# Nanobody variants against an Acidobacteriota cupin 2 domain protein

The surface this nanobody covers combines a stretch of β-strand, a neighbouring helix rich in charged side chains, and an extended segment nearer the N-terminus. It belongs to a Cupin 2 conserved barrel domain protein from Acidobacteriota. All structures and binding effects described here are computed, and none is measured.

Target sequence: MTKFFARLALVASVSAGSLAAQTALPPVTNDTVDRRTSAEIEKQAAELLKIAKEKPDGMGGVTLERYPGHLTMLTVRTKSGGGEMHKHFNDFFIVISGEANVLTGGTIPDAKEGANGEVRGSSVVGGVDHLIRKGDVLHISPGINHQTTVKPGTVFTYYVIKVEEPKS

Starting nanobody: QLQLVESGGGLVQAGGSMRLSCAASRNIVFYAVGWHRQAPGKQRELVAKISYRRTYYADSVKGRFTISRDNTKNTVYLQMNSLKVEDTAVYYCAARLTDFEPPYWGQGTQVTVSS

Predicted structure:
């Protein structure tokens, strides 16, 4: 009788999505100064690489912190990503090491929308290709389809800032 | 793949203390690791969470429960003090690296607080 009540309590209308949202840390609620040294980032990237090698999609990512209106991530890729589009977030990619080609625009033929305006598919077809490497910054506005591709056998490490786009 | 094993649950009298352990199969220093609980007939709720830089506690346990991490043992602890009958539940450990992936869950450990 024990665990079935949890699934019934989630009711299909607010099921797994609501539970996952309830388990996220709330944004920091006061002024904070967060300093992450390059040594800390290197250690974290090394752990993310191990994870990326274990995962079928070749991606190890971590949410570093949630702030009001934005969040930060560190991501390591050993394989190309799929097609992505964020209806409500700007993406800033800041390249830590390696290089990638990012296709922007075009279409995501098999696009599927998930929670919070997140659209995903297997690829981006068409669009504009941007080679980015260590030290480069790429800004992708909300609504722009994109796909991050990496050469087989290489490792791409980048910092991501996701900034919410408020409604006007 | 990450495996999580909870231990340390059992029967305890109200006012007593208990420490739960969540042992991970790999280094979890950069994971957000949470303790959740589910009482019969209730929704599972987050009780405490530790990330690299922060801890969080539900209001119902603040001042009584403490989450901590021993990175040399890949283990996260929940120290539960001043236990109440209302704390009776199955306690689950959950861990994840990003808010955009589902967490890994342990199998749970029962905590029963008797009056």
């Amino acid at each position: 009788m024990t665990k079935f009540f949890a699934r019934l309590a989630l009711v299909a209308s607010v099921s797994a999505g609501s539970l996952a949202a309830q388990t996220a840390l709330p944004p920091v609620t006061n002024d904070t100064v967060d300093r992450r040294t390059s040594a800390e980032i290197e250690k974290q990237a090394a752990e993310l690489l191990k994870i990326a090698k274990e995962k079928p999609d070749g991606m190890g990512g971590v949410t570093l912190e949630r702030y009001p209106g934005h969040l930060t991530m560190l991501t390591v890729r050993t394989k190309s990503g799929g097609g992505e589009m964020h209806k409500h977030f700007n993406d800033f990619f800041i390249v830590i090491s390696g290089e990638a080609n990012v296709l922007t625009g075009g279409t995501i033929p098999d696009a599927k929308e998930g929670a919070n305006g997140e659209v995903r598919g297997s690829s981006v077809v068409g669009g504009v290709d941007h080679l980015i490497r260590k030290g480069d910054v790429l800004h992708i506005s909300p609504g722009i389809n994109h796909q991050t591709t990496v050469k087989p056998g290489t490792v791409f490490t980048y910092y991501v800032i996701k900034v919410e786009e408020p409604k006007s | 793949q990450l495996q999580l094993v909870e231990s340390g649950g059992g029967l305890v009298q109200a006012g007593g203390s208990m420490r739960l352990s969540c042992a991970a199969s790999r280094n979890i220093v950069f994971y957000a690791v949470g303790w959740h609980r589910q009482a019969p007939g209730k929704q599972r709720e987050l009780v405490a969470k530790i990330s690299y830089r922060r801890t969080y506690y539900a209001d119902s346990v603040k001042g009584r429960f403490t989450i901590s991490r021993d990175n040399t043992k890949n283990t996260v602890y929940l120290q539960m003090n001043s236990l109440k009958v209302e704390d009776t539940a199955v306690y689950y450990c959950a861990a994840r690296l990003t808010d955009f992936e589902p967490p890994y869950w342990g199998q749970g450990t029962q905590v029963t607080v008797s009056s």

Residues are numbered sequentially along each chain, without an antibody numbering scheme. Each mutant is made from the current lead, the best design up to that point, and is compared with it.

## CDR1 and CDR2 at the helix and adjoining loops

With R26Y in CDR1, the modelled interface deteriorates. Arg26 of the starting nanobody forms a salt bridge with Glu54 on the target helix, which a neutral tyrosine cannot reproduce. The mutant has no reliable predicted pose, so the lost charge pair is only a likely cause. Arg26 stays.

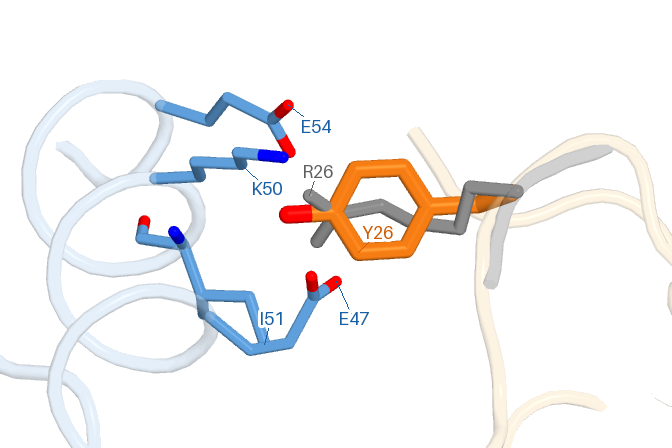
R26Y, laid onto the earlier design's pose near target Glu47, Lys50, Ile51 and Glu54, with the old side chain gray, the new one orange and target residues blue. These views use one predicted model apiece and draw its polar contacts as dashes; the text counts only contacts that most of the models share.

R53E reverses a charge in CDR2, and the modelled interface deteriorates. Binder Arg53 pairs with target Glu40, hydrogen-bonds to the backbone of target Arg35, and rests against target Arg36 despite their like charges. The mutant cannot be placed with confidence, but a glutamate here would plausibly repel the acid that arginine attracts. The substitution is dropped.

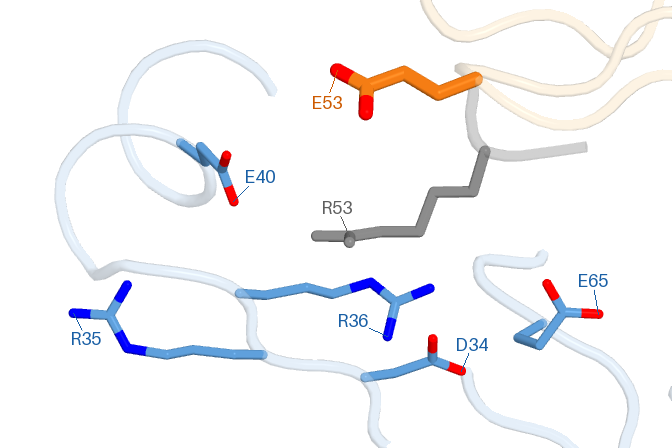
R53E, laid onto the earlier design's pose, with target Asp34, Arg35, Arg36 and Glu40.

The CDR1 substitution F30R makes the modelled interface deteriorate sharply. Binder Phe30 lies against Gln44 and Glu47 of the target helix, while the arginine mutant finds no dependable pose. A nearby glutamate does not guarantee that a positive charge will help: this site may instead favor nonpolar contact with the carbon portions of those polar side chains. The current lead is unchanged.

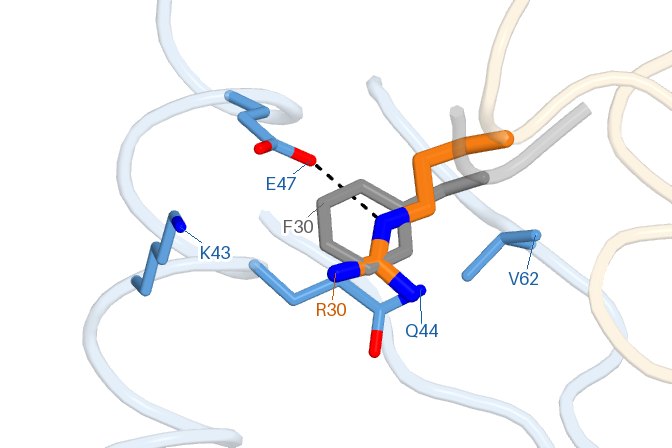
F30R beside target Lys43, Gln44, Glu47 and Val62.

When S51Y enlarges a CDR2 side chain, the modelled interface deteriorates. Binder Ser51 only grazes target Leu25. A tyrosine ring may be too bulky for the space, although the mutant's placement is too uncertain to show a clash. Serine is retained.

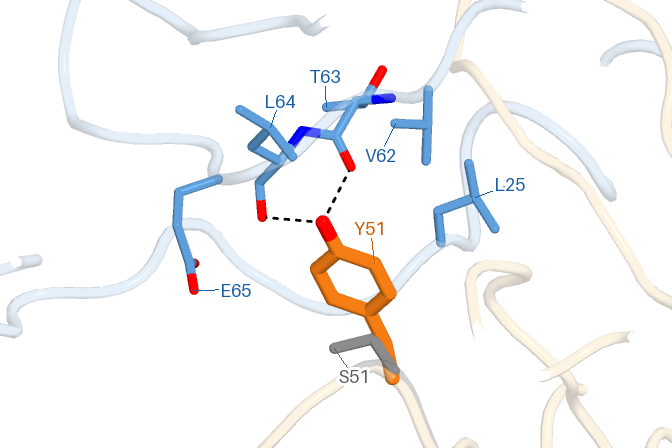
S51Y with target Leu25 and the strand from Val62 to Glu65.

## CDR3 along the strand and CDR2 at its flank

With T98N in CDR3, the modelled interface improves, and the mutant becomes the current lead. Binder Thr98 sits against target Gly61, Val62 and Met73. Asn98 keeps these neighbours, reaches target Thr63 and adds a hydrogen bond to the backbone of target Gly61. Its amide extends farther than the threonine hydroxyl, which probably suits the exposed backbone of the strand. Elsewhere, the binder's framework residues Arg44 and Trp105 gain contact with target Leu19.

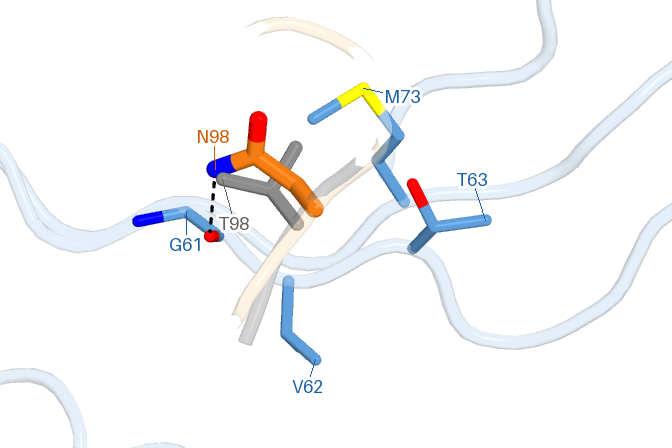
T98N with target Gly61, Val62, Thr63 and Met73.

Combining R53G in CDR2 with D99E in CDR3 leaves the modelled interface about the same. Binder Gly53 has no stable contact, giving up the arginine's interactions with target Arg35, Arg36 and Glu40. Binder Glu99, like the aspartate before it, hydrogen-bonds to target Thr63 and forms a salt bridge with target Arg66. The contacts do not explain why losing the arginine costs so little here. Glycine may be tolerated, or the glutamate may compensate. Neither substitution is carried forward.

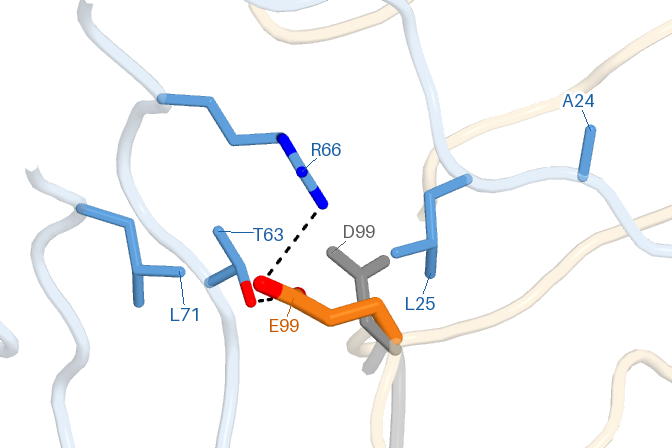
D99E with target Ala24, Leu25, Thr63, Arg66 and Leu71.

F100Y adds a hydroxyl to a CDR3 ring, and the modelled interface is essentially unchanged. Binder Phe100 contacts target Leu71, Met73 and Lys162, whereas Tyr100 keeps only Met73 and Lys162. The pose shifts, separating binder His36 from target Thr23, binder Arg44 from target Leu19, and binder Asn98 from target Met73. These losses bring no clear penalty, and either ring seems acceptable. The current lead keeps Phe100.

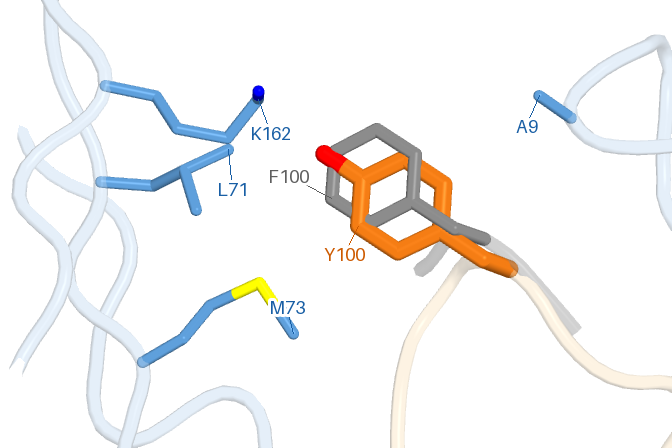
F100Y near target Leu71, Met73 and Lys162.

The modelled interface deteriorates with L97N in CDR3. Binder Leu97 nestles against target Ile51, Gly61 and Val62, where helix and strand meet, and its backbone hydrogen-bonds to that of target Thr63. Asn97 preserves this bond and adds one to the backbone of target Gly61, but loses the nonpolar packing. Binder Asn98 also lets go of target Gly61, and binder Tyr56 of target Pro26. The new hydrogen bond appears to be a poor exchange for these contacts, and Leu97 stays.

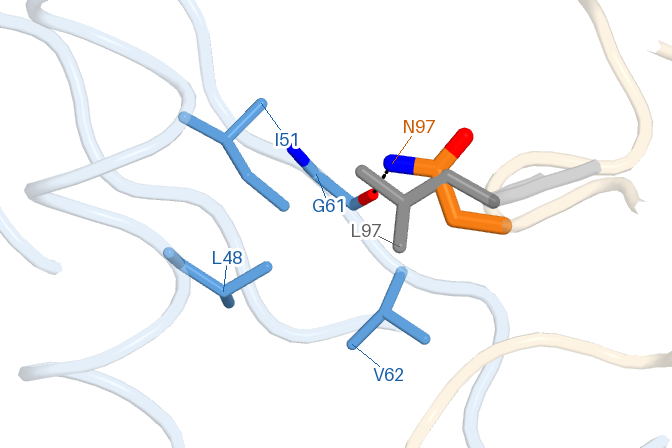
L97N among target Leu48, Ile51, Gly61 and Val62.

Under R53L in CDR2, the modelled interface deteriorates. Leucine makes no lasting contact in place of the arginine's salt bridge to target Glu40 and hydrogen bond to target Arg35. Together with R53E, this suggests that the polar patch suits arginine better than an acidic or hydrophobic side chain, though the glycine double mutant shows that arginine is not always required. Arg53 is kept.

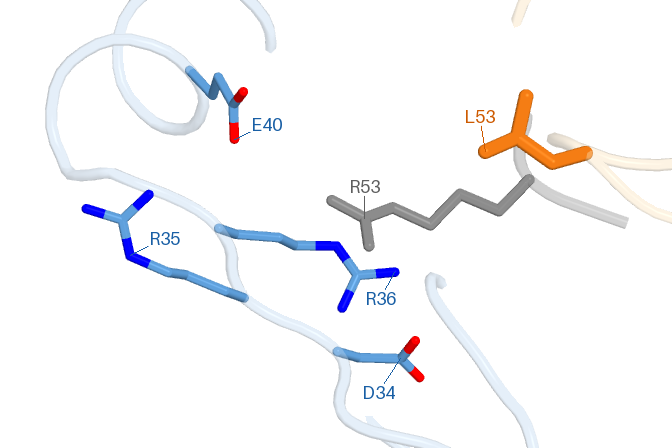
R53L facing target Asp34, Arg35, Arg36 and Glu40.

## The N-terminal segment and the helix–strand junction

Y56L in CDR2 is paired with F100Y in CDR3, and the modelled interface improves. Both enter the current lead. Binder Leu56 lies on target Pro26 as the tyrosine did, and Tyr100 contacts target Met73 and Lys162 without the phenylalanine's contact to Leu71. The gains appear elsewhere: binder His36 meets target Gln22, and binder Lys49 adds hydrogen bonds to the backbone of target Gln22 and Ala24. Since F100Y alone changes little, Y56L or the combination is the likely source, perhaps because the smaller residue lets the target's N-terminal segment settle closer.

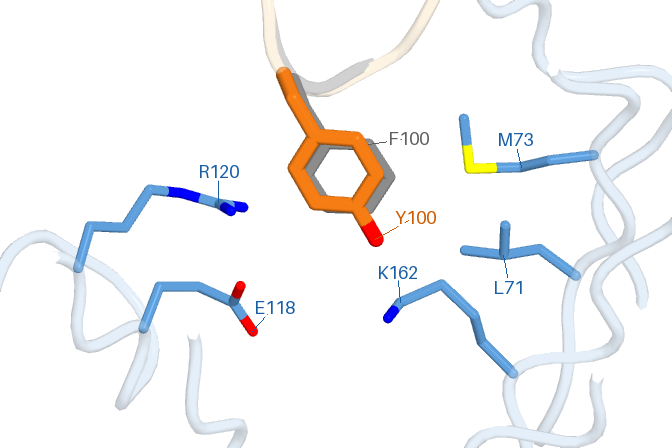
F100Y with target Leu71, Met73, Glu118, Arg120 and Lys162.

L97H puts an imidazole into CDR3, and the modelled interface deteriorates severely. No trustworthy pose emerges to replace the one in which binder Leu97 meets target Ile51, Gly61 and Val62. As with asparagine, a more polar side chain of different shape probably fits this nonpolar junction poorly. The mutant is set aside.

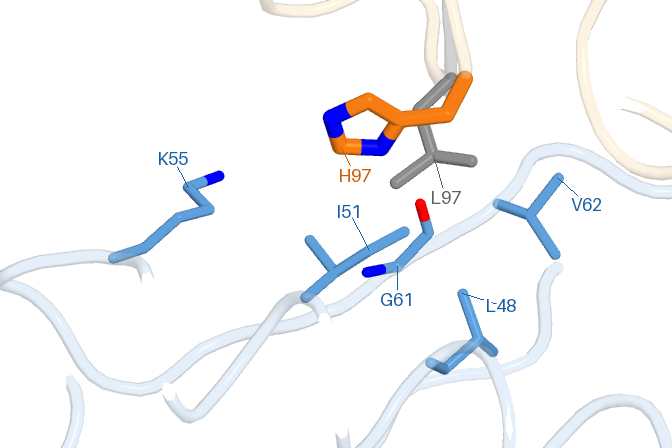
L97H among target Leu48, Ile51, Lys55, Gly61 and Val62.

The modelled interface improves with the CDR2 substitution Y52Q, which joins the current lead. Binder Tyr52 only brushes target Arg36 and Glu40, whereas Gln52 hydrogen-bonds to target Arg36 and Gln44. A flexible amide can both donate and accept hydrogen bonds, and it seems to reach these polar partners more readily than the rigid ring does.

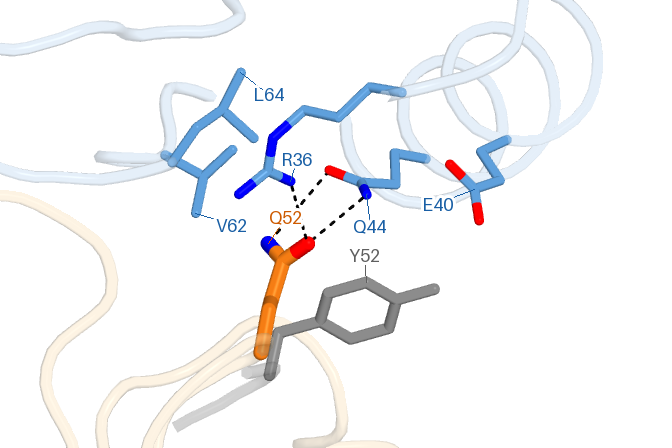
Y52Q with target Arg36, Glu40, Gln44, Val62 and Leu64.

L56Y returns tyrosine to its CDR2 position, and the modelled interface deteriorates. Where binder Leu56 rests on target Pro26, Tyr56 makes only glancing contact with target Leu25 and Pro26. Binder His36 loses target Gln22, binder Lys49 loses its bond to target Ala24, and binder Ser51 loses target Leu25. This reversal isolates position 56 and supports the idea that leucine helps seat the whole segment. Leu56 remains.

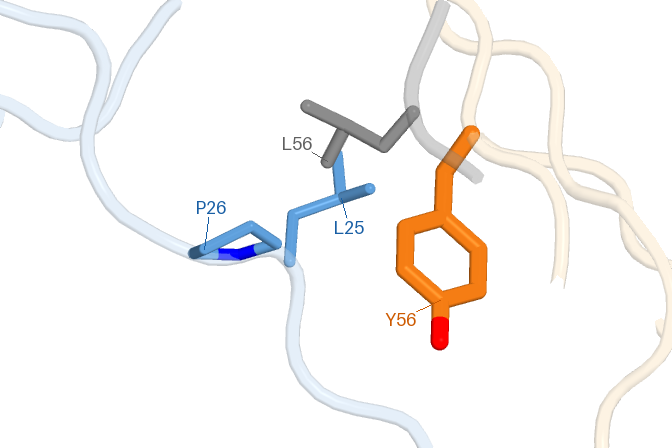
L56Y beside target Leu25 and Pro26.

With R53K in CDR2 and L97W in CDR3 together, the modelled interface deteriorates greatly. Binder Lys53 keeps the bonds to target Arg35 and Glu40, but lacks the current lead's salt bridge to target Asp34 and its contact with target Arg36. Binder Trp97 holds on to target Ile51, Val62 and Thr63 while losing Gly61.

The pose also moves. Binder Phe30 gains target Leu48 and Val62, and binder Ser51 bonds to target Glu65, but binder Arg26, His36 and Lys49 lose their links to target Glu54, Gln22 and Thr23, respectively. The large indole may push the nanobody out of position, although the effects of the two substitutions cannot be separated. Neither is kept.

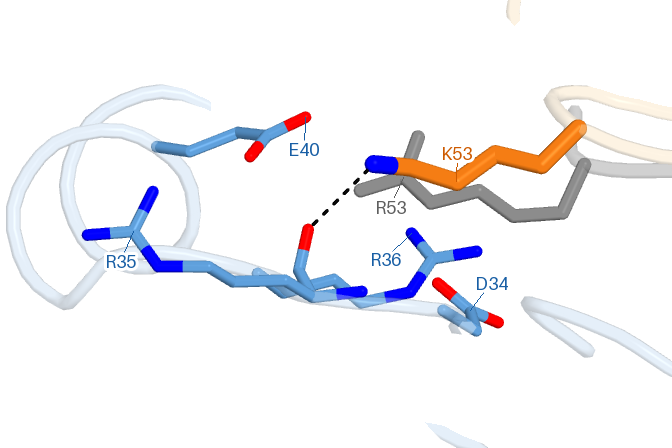
R53K, with the old binder laid onto the new pose, near target Asp34, Arg35, Arg36 and Glu40.

F30L exchanges a CDR1 ring for a branched side chain, and the modelled interface improves. Binder Leu30 keeps the phenylalanine's contacts with target Gln44 and Glu47 and also reaches target Leu48. Read alongside F30R, this suggests that the helix face favors a nonpolar partner, with leucine fitting its contour better than a flat ring. The substitution is carried forward.

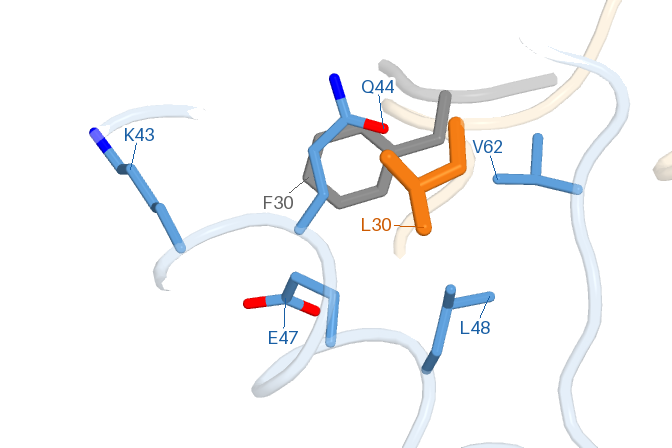
F30L against target Lys43, Gln44, Glu47, Leu48 and Val62.

## The whole interface

The best design overall carries F30L, Y52Q, Y56L, T98N and F100Y. Its modelled interface is confidently predicted and much improved over that of the starting nanobody.

Final sequence: QLQLVESGGGLVQAGGSMRLSCAASRNIVLYAVGWHRQAPGKQRELVAKISQRRTLYADSVKGRFTISRDNTKNTVYLQMNSLKVEDTAVYYCAARLNDYEPPYWGQGTQVTVSS

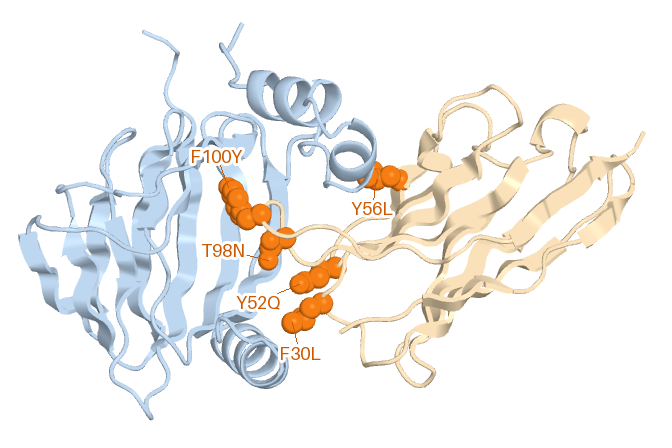
The final complex, with the target pale blue, the binder pale orange and the side chains that differ from the start as orange spheres.

Along the target strand, the predictions favor a CDR3 that combines nonpolar packing with hydrogen bonds to the backbone. Binder Leu97 fits against target Ile51 and Val62, Asn98 bonds to target Gly61, and an acid at position 99 pairs with target Arg66. Either phenylalanine or tyrosine appears to serve at binder position 100.

On the target helix and the adjoining loop, they favor leucine at binder position 30, a hydrogen-bonding glutamine at 52, and arginines at 26 and 53 facing target Glu54 and Glu40. Along the N-terminal segment, they favor leucine at binder position 56 and a small residue at 51, with binder Lys49 bonding to the target backbone. Salt bridges from binder Arg54 to target Glu65 and from binder Glu101 to target Lys55 are also modelled, though no mutant tests them.

The predictions argue most strongly against histidine at binder position 97, arginine at 30, and the combination of Lys53 with Trp97. They also disfavor asparagine at 97, tyrosine at 26, 51 or 56, and glutamate or leucine at 53.